# Nanobody replacements against a Methanococcus voltae thioredoxin-like protein

The target is a thioredoxin-like fold domain-containing protein from Methanococcus voltae.

Target sequence: MSSKLVFKVYGLGCASCNKLFKDLNDAISDLKEAELKDYETEVLKVEDPKEIFKDVLNIPGLAINDEIMFEQEKPDKKQLIELIKEYLATEN

Starting nanobody, numbered sequentially along the chain: QVQLVESGGGLVQAGGSLRLSCAASGSKFIIGLMGWYRQAPGKQREVVATSYRHSIQFYADSVKGRFTISRDNDKNTVDLQMNNLKPEDTADYYCRAHAKVGPDTPETYWGQGTQVTVSS

Modelled complex:
Amino acid sequence: MSSKLVFKVYGLGCASCNKLFKDLNDAISDLKEAELKDYETEVLKVEDPKEIFKDVLNIPGLAINDEIMFEQEKPDKKQLIELIKEYLATEN
Amino acid sequence: QVQLVESGGGLVQAGGSLRLSCAASGSKFIIGLMGWYRQAPGKQREVVATSYRHSIQFYADSVKGRFTISRDNDKNTVDLQMNNLKPEDTADYYCRAHAKVGPDTPETYWGQGTQVTVSS
């Protein structure tokens, strides 16, 4: 019944990739009781270069349910919240 | 099937401007990420600027403040306004769309490219 969102963070363990992972989890947490209340969420790190370069040319990157949101960028938490909201608006 | 057609490339002197355009066509598709990439001779293809839907845009550090991406979702076009061009901007420029056709998982589509040459 509940919808599921799978977030894939593309990175090789560098500082900027780890920051993206942390900021994304914080953004999801802020939206948990709001825009994401009816969603099950999962955040995966994609760290195998073969898998990364199928989807993006440069890290860090983010996909939501196989939709690539960006690559080679480090949005802060506020920007990630807006990105998640825009994804949800087009989903429905 | 989504087809991407780029236009607007050419030869320009350093400091000049060009506007690239990319139009997507095909049956029943929805584009998420759309944008511009470039490849100089002997180098790997790199991101220049991308747009996710309406309001989310990203730029490579080397082009921030000089290039502007704009997107028209009704026409499925994405444009790149390139100002204050430098010789290092010389490359083949490729349009990319990450698009869903019908119920299928989104896939990447590339244009054939348009050459930009910036003379010093």
């Amino acid at each position: 019944m509940s919808s599921k969102l799978v977030f894939k963070v593309y990175g090789l363990g560098c500082a900027s990739c780890n920051k993206l992972f942390k900021d994304l989890n914080d953004a999801i947490s802020d939206l948990k009781e709001a825009e994401l209340k009816d969603y099950e969420t999962e955040v995966l790190k994609v760290e195998d270069p073969k898998e990364i370069f199928k989807d993006v040319l440069n890290i860090p990157g983010l996909a939501i349910n196989d939709e690539i949101m960006f690559e080679q960028e480090k949005p802060d938490k506020k920007q990630l919240i807006e990105l998640i909201k825009e994804y949800l608006a087009t989903e429905n | 099937q989504v087809q991407l057609v780029e236009s607007g490339g050419g030869l320009v002197q350093a400091g000049g401007s060009l506007r690239l355009s990319c139009a997507a066509s095909g049956s029943k598709f929805i584009i998420g990420l759309m944008g511009w990439y470039r490849q100089a001779p002997g180098k790997q293809r790199e991101v220049v600027a991308t747009s996710y839907r309406h309001s989310i845009q990203f730029y490579a550090d080397s082009v921030k403040g000089r290039f502007t991406i704009s997107r028209d979702n009704d026409k499925n076009t994405v444009d790149l306004q390139m100002n204050n061009l430098k010789p290092e901007d010389t490359a083949d420029y490729y349009c990319r769309a990450h698009a869903k056709v019908g119920p299928d998982t989104p896939e990447t589509y590339w244009g054939q490219g348009t050459q930009v040459t910036v003379s010093s």

Every structure and every effect on binding described here is computed, and none is measured.

## I56->N

The starting nanobody is the first template, the design on which a mutant is built and against which it is judged. In its CDR2, I56 rests against the target's helical residues E82, L83 and E86, and I56->N makes this side chain polar.

Predicted affinity is lower. N56 hydrogen-bonds to the target's M69 backbone, the nanobody shifts, and its Y52 trades a hydrogen bond with E67 for one with the E71 backbone. The new polar contacts probably cannot repay the lost nonpolar packing.

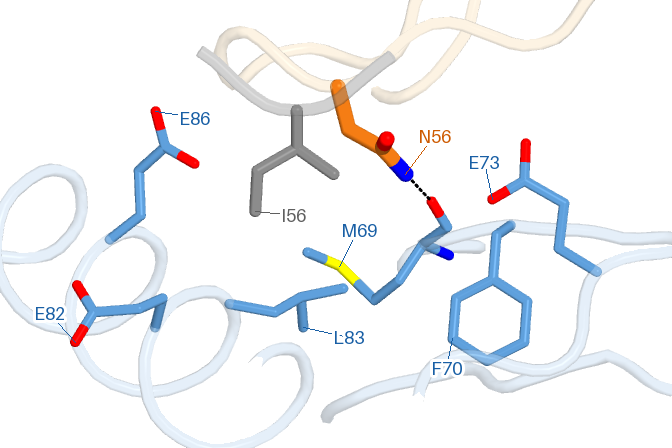
I56->N, with the old side chain gray, the new one orange, and target residues including M69, L83 and E86 blue. Here and below, any dashes link polar atoms that lie close in one sampled model; the text goes by what most predictions agree on, which may be fewer bonds.

## S55->G

The nanobody's S55, also in CDR2, hydrogen-bonds to target E86, and glycine removes its side chain. The result is a large predicted loss, with no reliable placement of the nanobody. The missing hydroxyl and a more flexible loop could both contribute.

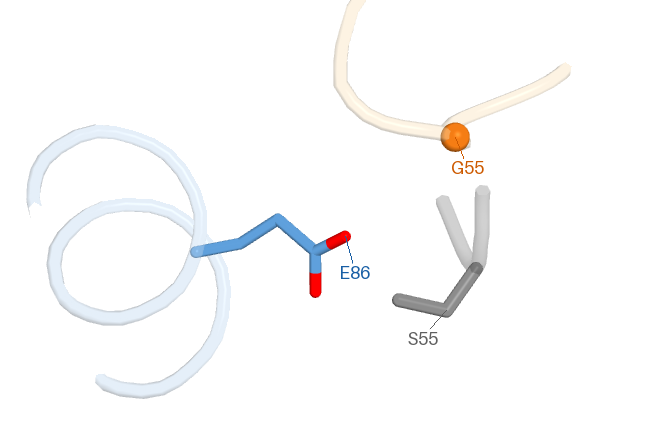
S55->G beside target E86.

## L33->I

In CDR1, L33 lies against I68 on a target strand. Isoleucine keeps its size but branches closer to the backbone.

This mutant comes out behind in the prediction. I33 still meets I68 and adds a hydrogen bond between their backbones, but the nanobody's R53, H98 and T105 lose their packing against E86, E67 and D66, respectively. The altered branching seems to disturb the wider fit.

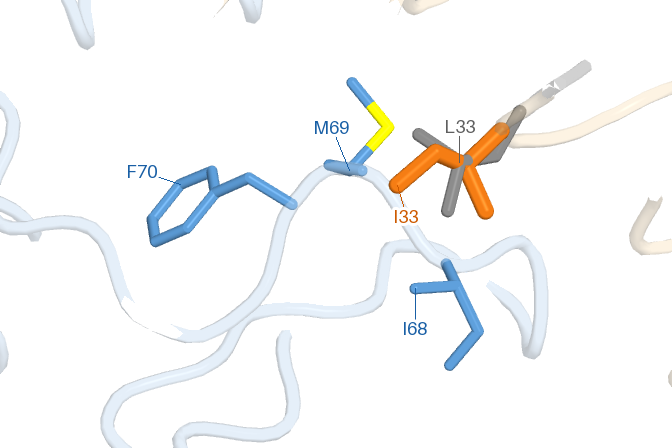
L33->I with target I68, M69 and F70.

## Y52->D

Y52 in CDR2 hydrogen-bonds to target E67 and leans on M69 and E86, spanning strand and helix. Aspartate puts a short acid in its place.

Predicted affinity is much lower, and no dependable complex emerges. Aspartate probably cannot span that gap, and its charge is likely to repel both glutamates.

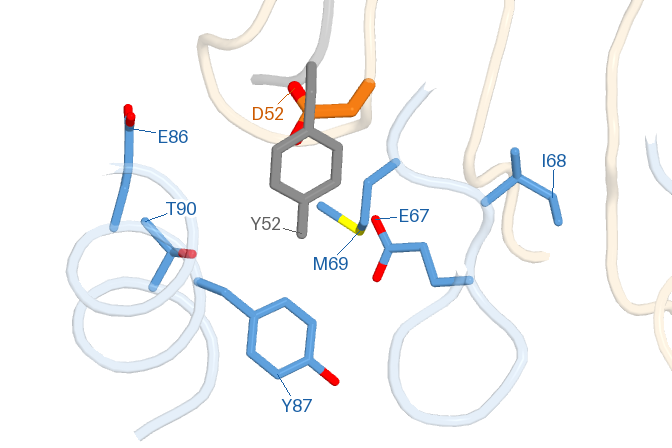
Y52->D among target residues including E67, M69 and E86.

## L33->P

Proline replaces the CDR1 leucine that contacts target I68. The predicted effect is strongly negative, and the binding arrangement is uncertain. Proline has less reach, restricts the backbone and lacks an amide hydrogen, any of which might spoil the fit against the strand.

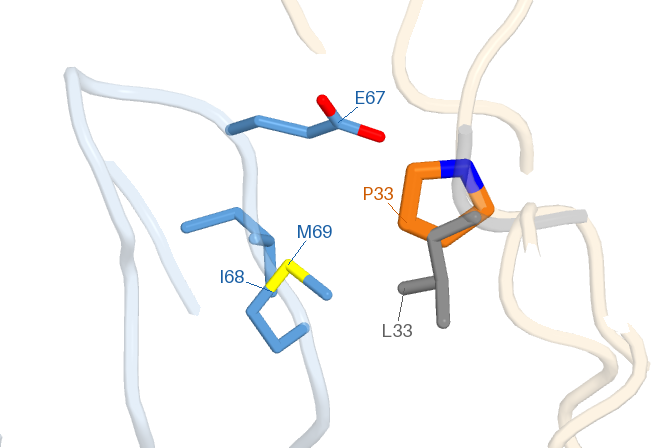
L33->P near target E67, I68 and M69.

## I56->V

Valine trims one carbon from the nanobody's I56, which touches target E82, L83 and E86.

Predicted affinity is essentially unchanged, and the template keeps isoleucine. V56 retains only the L83 contact, and the nanobody's Y52 now reaches L83 too. Set beside the asparagine mutant, this suggests that nonpolar contact with L83 is the main job of position 56.

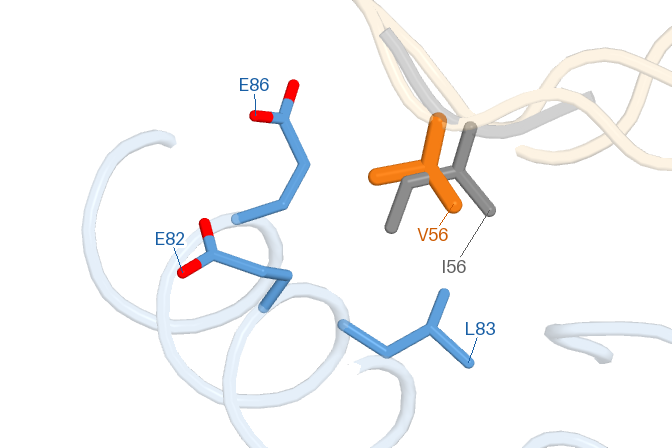
I56->V facing target E82, L83 and E86.

## Y52->E

Glutamate, an acid longer than aspartate, replaces the CDR2 tyrosine that engages target E67, M69 and E86. The mutant falls far behind in the prediction and cannot be placed with confidence. As with aspartate, losing the ring and adding negative charge among acids are plausible causes.

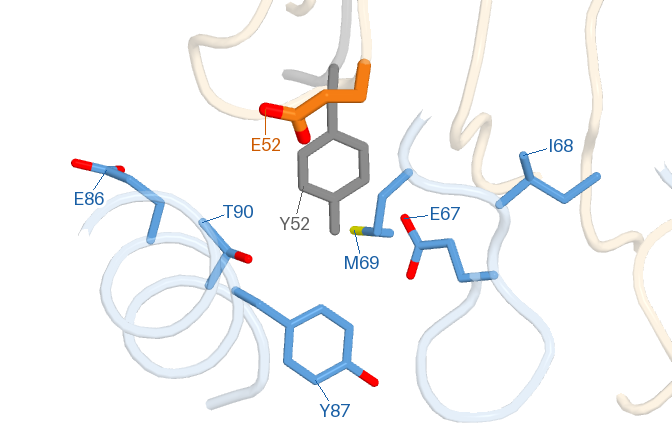
Y52->E with target E67, M69, E86 and their neighbors.

## Y52->H

Histidine offers a smaller, polar ring where the nanobody's Y52 bonds to target E67 and covers M69 and E86.

The predicted loss is large. H52 touches E67 and M69 but has neither the hydrogen bond nor the E86 contact. Nearby, the nanobody's R53 leaves E86 and T90, while its H54 turns from E86 to T90. Histidine appears too short to do tyrosine's job.

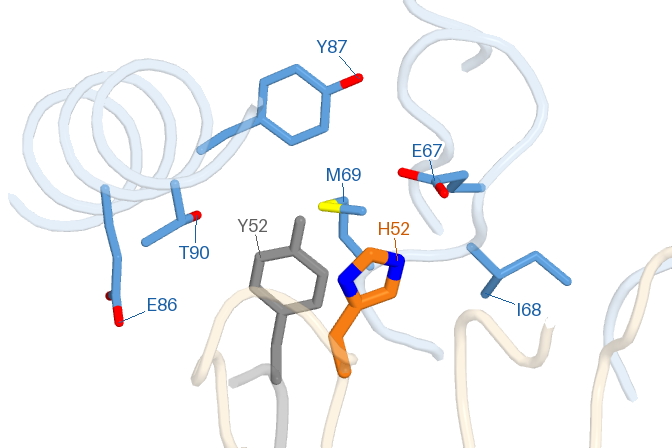
Y52->H amid target residues including E67, M69, E86 and T90.

## Y52->L

Leucine brings a purely aliphatic side chain to the site where CDR2's Y52 meets target E67, M69 and E86. Predicted affinity is far lower, with no trustworthy binding geometry. Hydrophobicity alone seems insufficient, as leucine has neither a flat ring nor a donor for E67.

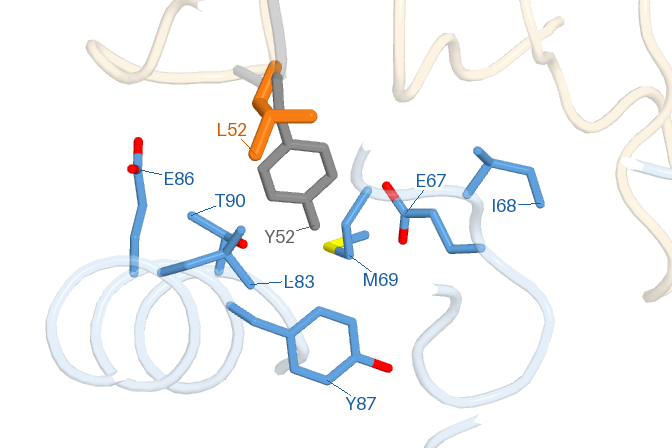
Y52->L near target E67, M69, L83 and E86.

## F58->L

F58 in CDR2 sits against target F70, E73 and P75. Leucine keeps the position nonpolar while reducing its bulk.

This is a predicted gain, and the mutant becomes the template. L58 keeps the same partners. Elsewhere, the nanobody's R45 gains a backbone hydrogen bond with target N58, its Y52 reaches L83, and its I56 exchanges E86 for Q79. The smaller side chain may let the surrounding surfaces settle together.

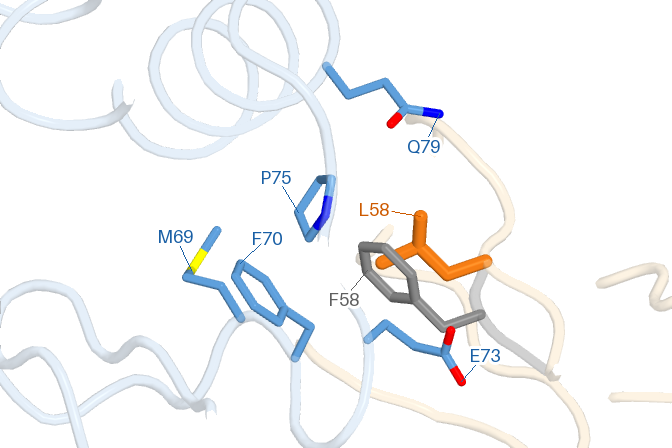
F58->L with target residues including F70, E73 and P75.

## G32->K

G32 in CDR1 has no persistent contact with the target, and lysine gives it a long, positive side chain.

Against the F58->L template, the predicted effect is strongly negative, and the nanobody has no convincing placement. Contacts do not explain this, though the loop may need glycine's small size or backbone freedom.

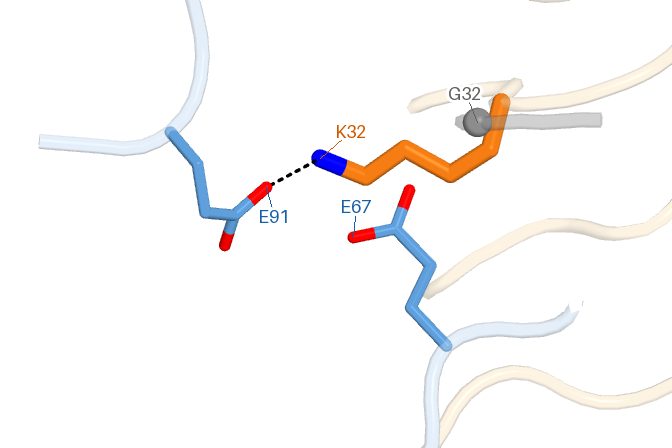
G32->K with target E67 and E91.

## S55->R

In the current template, the nanobody's S55 nestles against target E86. Arginine adds both length and a complementary charge.

Predicted affinity is much lower. R55 does touch E86 and forms a salt bridge with it, but the nanobody's H54 loses a hydrogen bond to E86 and its I56 loses Q79. The bulky side chain probably disrupts the loop's fit more than the charge pair helps.

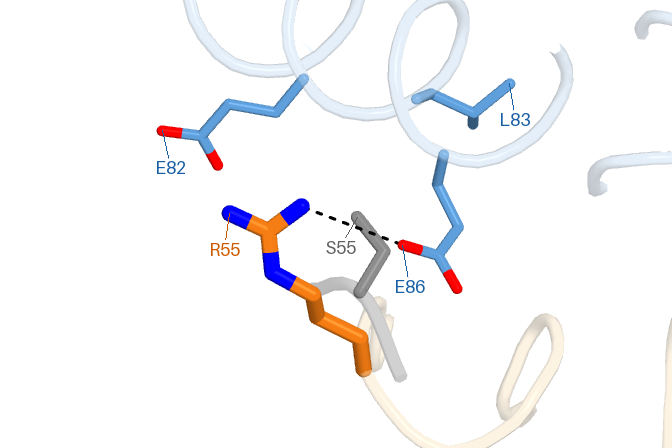
S55->R alongside target E82, L83 and E86.

## S55->G with L58 in place

Glycine again replaces the CDR2 serine lying against target E86, this time in the F58->L template. The mutant comes out far behind in the prediction, without a reliable complex. Taken with arginine, this suggests that the loop needs a small side chain here.

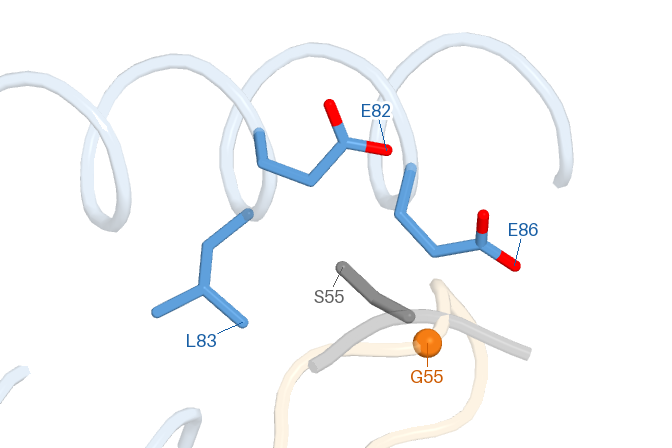
S55->G laid onto the earlier design's pose, with target E82, L83 and E86.

## H98->N

In CDR3, H98 contacts target E67 and I68 and hydrogen-bonds to the I68 backbone. Asparagine exchanges its ring for a smaller amide.

Predicted affinity is higher, so the template now carries F58->L + H98->N. N98 keeps both the bond and the packing with I68 but no longer touches E67. The nanobody's L58 loses target E73, and its framework D61 comes close to that like-charged residue. These contacts do not clearly explain the gain, though a compact amide may make the backbone bond with less strain.

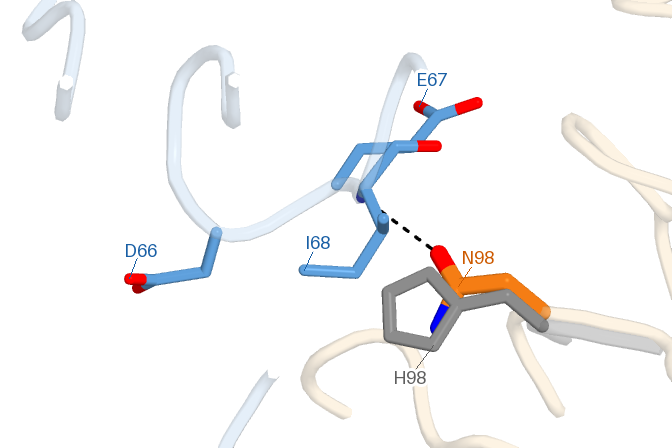
H98->N beside target D66, E67 and I68.

## Y52->F

The template's Y52 hydrogen-bonds to target E67 and fits against E67, M69, L83 and E86. Phenylalanine removes only its hydroxyl.

A large predicted loss follows. The ring still meets E67, M69 and E86 and swaps L83 for Y87, but the E67 hydrogen bond is gone. The nanobody's N98 also loses its bond to I68, and its R45 leaves L57. The hydroxyl therefore seems to anchor the wider interface, consistent with every other replacement at this position.

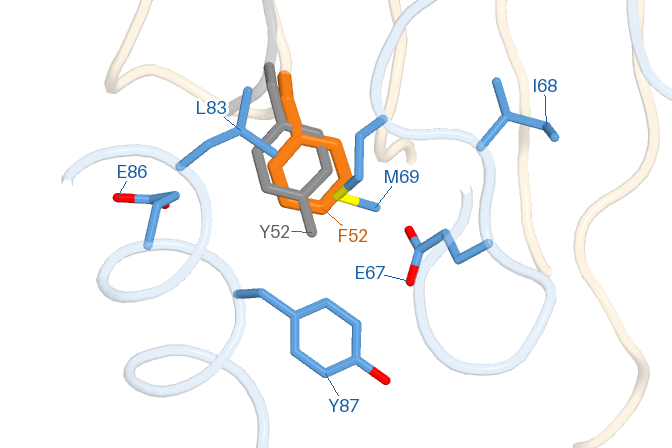
Y52->F among target residues including E67, M69, E86 and Y87.

## L33->I with L58 and N98 in place

The nanobody's L33 now touches target M69 as well as I68, and isoleucine again moves its branch point.

The predicted effect is strongly negative, more so than in the starting nanobody, and the complex is too uncertain to interpret. This template may depend more closely on leucine's shape.

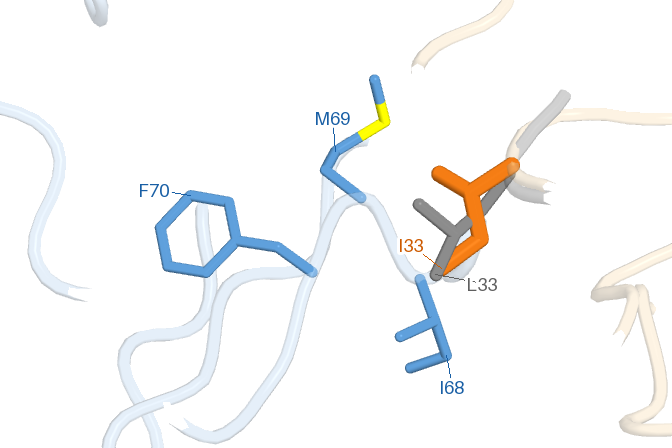
L33->I next to target I68, M69 and F70.

## H54->R

H54 in CDR2 holds target E86 through backbone and side-chain hydrogen bonds. Arginine substitutes a longer, positively charged group.

Predicted affinity is far lower. R54 only grazes E86, and the hydrogen bonds disappear, although the nanobody's L58 regains target E73 and its D61 moves away from it. Hydrogen-bond geometry at E86 probably matters more than opposite charge.

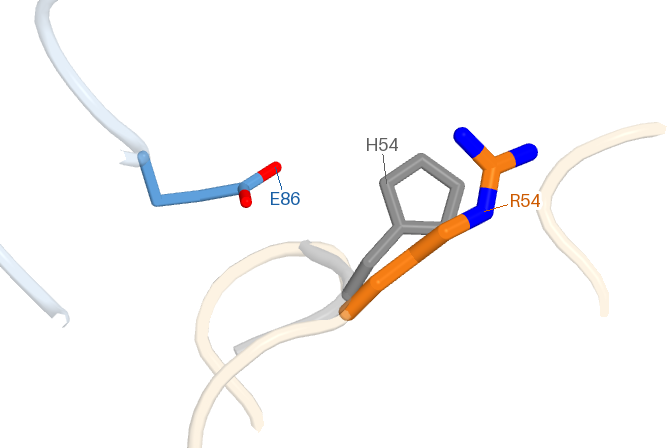
H54->R beside target E86.

## F58->L + H98->N

The best design carries F58->L + H98->N. Its predicted affinity is much higher than that of the starting nanobody, and its interface is modelled with confidence.

Final sequence: QVQLVESGGGLVQAGGSLRLSCAASGSKFIIGLMGWYRQAPGKQREVVATSYRHSIQLYADSVKGRFTISRDNDKNTVDLQMNNLKPEDTADYYCRANAKVGPDTPETYWGQGTQVTVSS

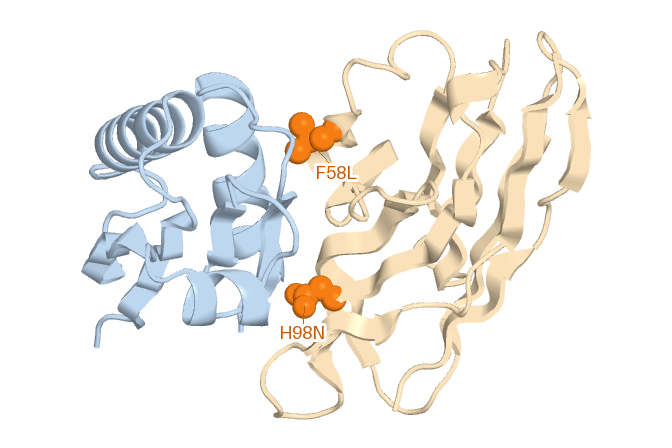
The whole complex, with the target pale blue, the nanobody pale orange, and the side chains from F58->L + H98->N as orange spheres.

## What the predictions favor

The predictions favor a binder that covers the target strand from E67 to E71 and the neighboring helix around L83 and E86. CDR2 carries much of this interface. Position 52 needs tyrosine, apparently for both its ring and its hydrogen bond to E67, while H54 and the small S55 suit the surface at E86. Position 56 accepts isoleucine or valine against L83, and leucine is preferred to phenylalanine at position 58, against F70 and P75.

Around target I68, the favored nanobody residues are leucine at 33 and asparagine at 98, with glycine kept at 32. The nanobody's Y37 and R96 engage target E71, and its Y37, R45 and W110 surround L57, although no mutant tests those positions.

The predictions argue against acids or near substitutes at 52, asparagine at 56, isoleucine or proline at 33, and glycine at 55. Although the site is acidic, lysine at 32 and arginine at 54 or 55 each bring a large predicted loss. Close shape matching and well-placed hydrogen bonds are favored over added positive charge.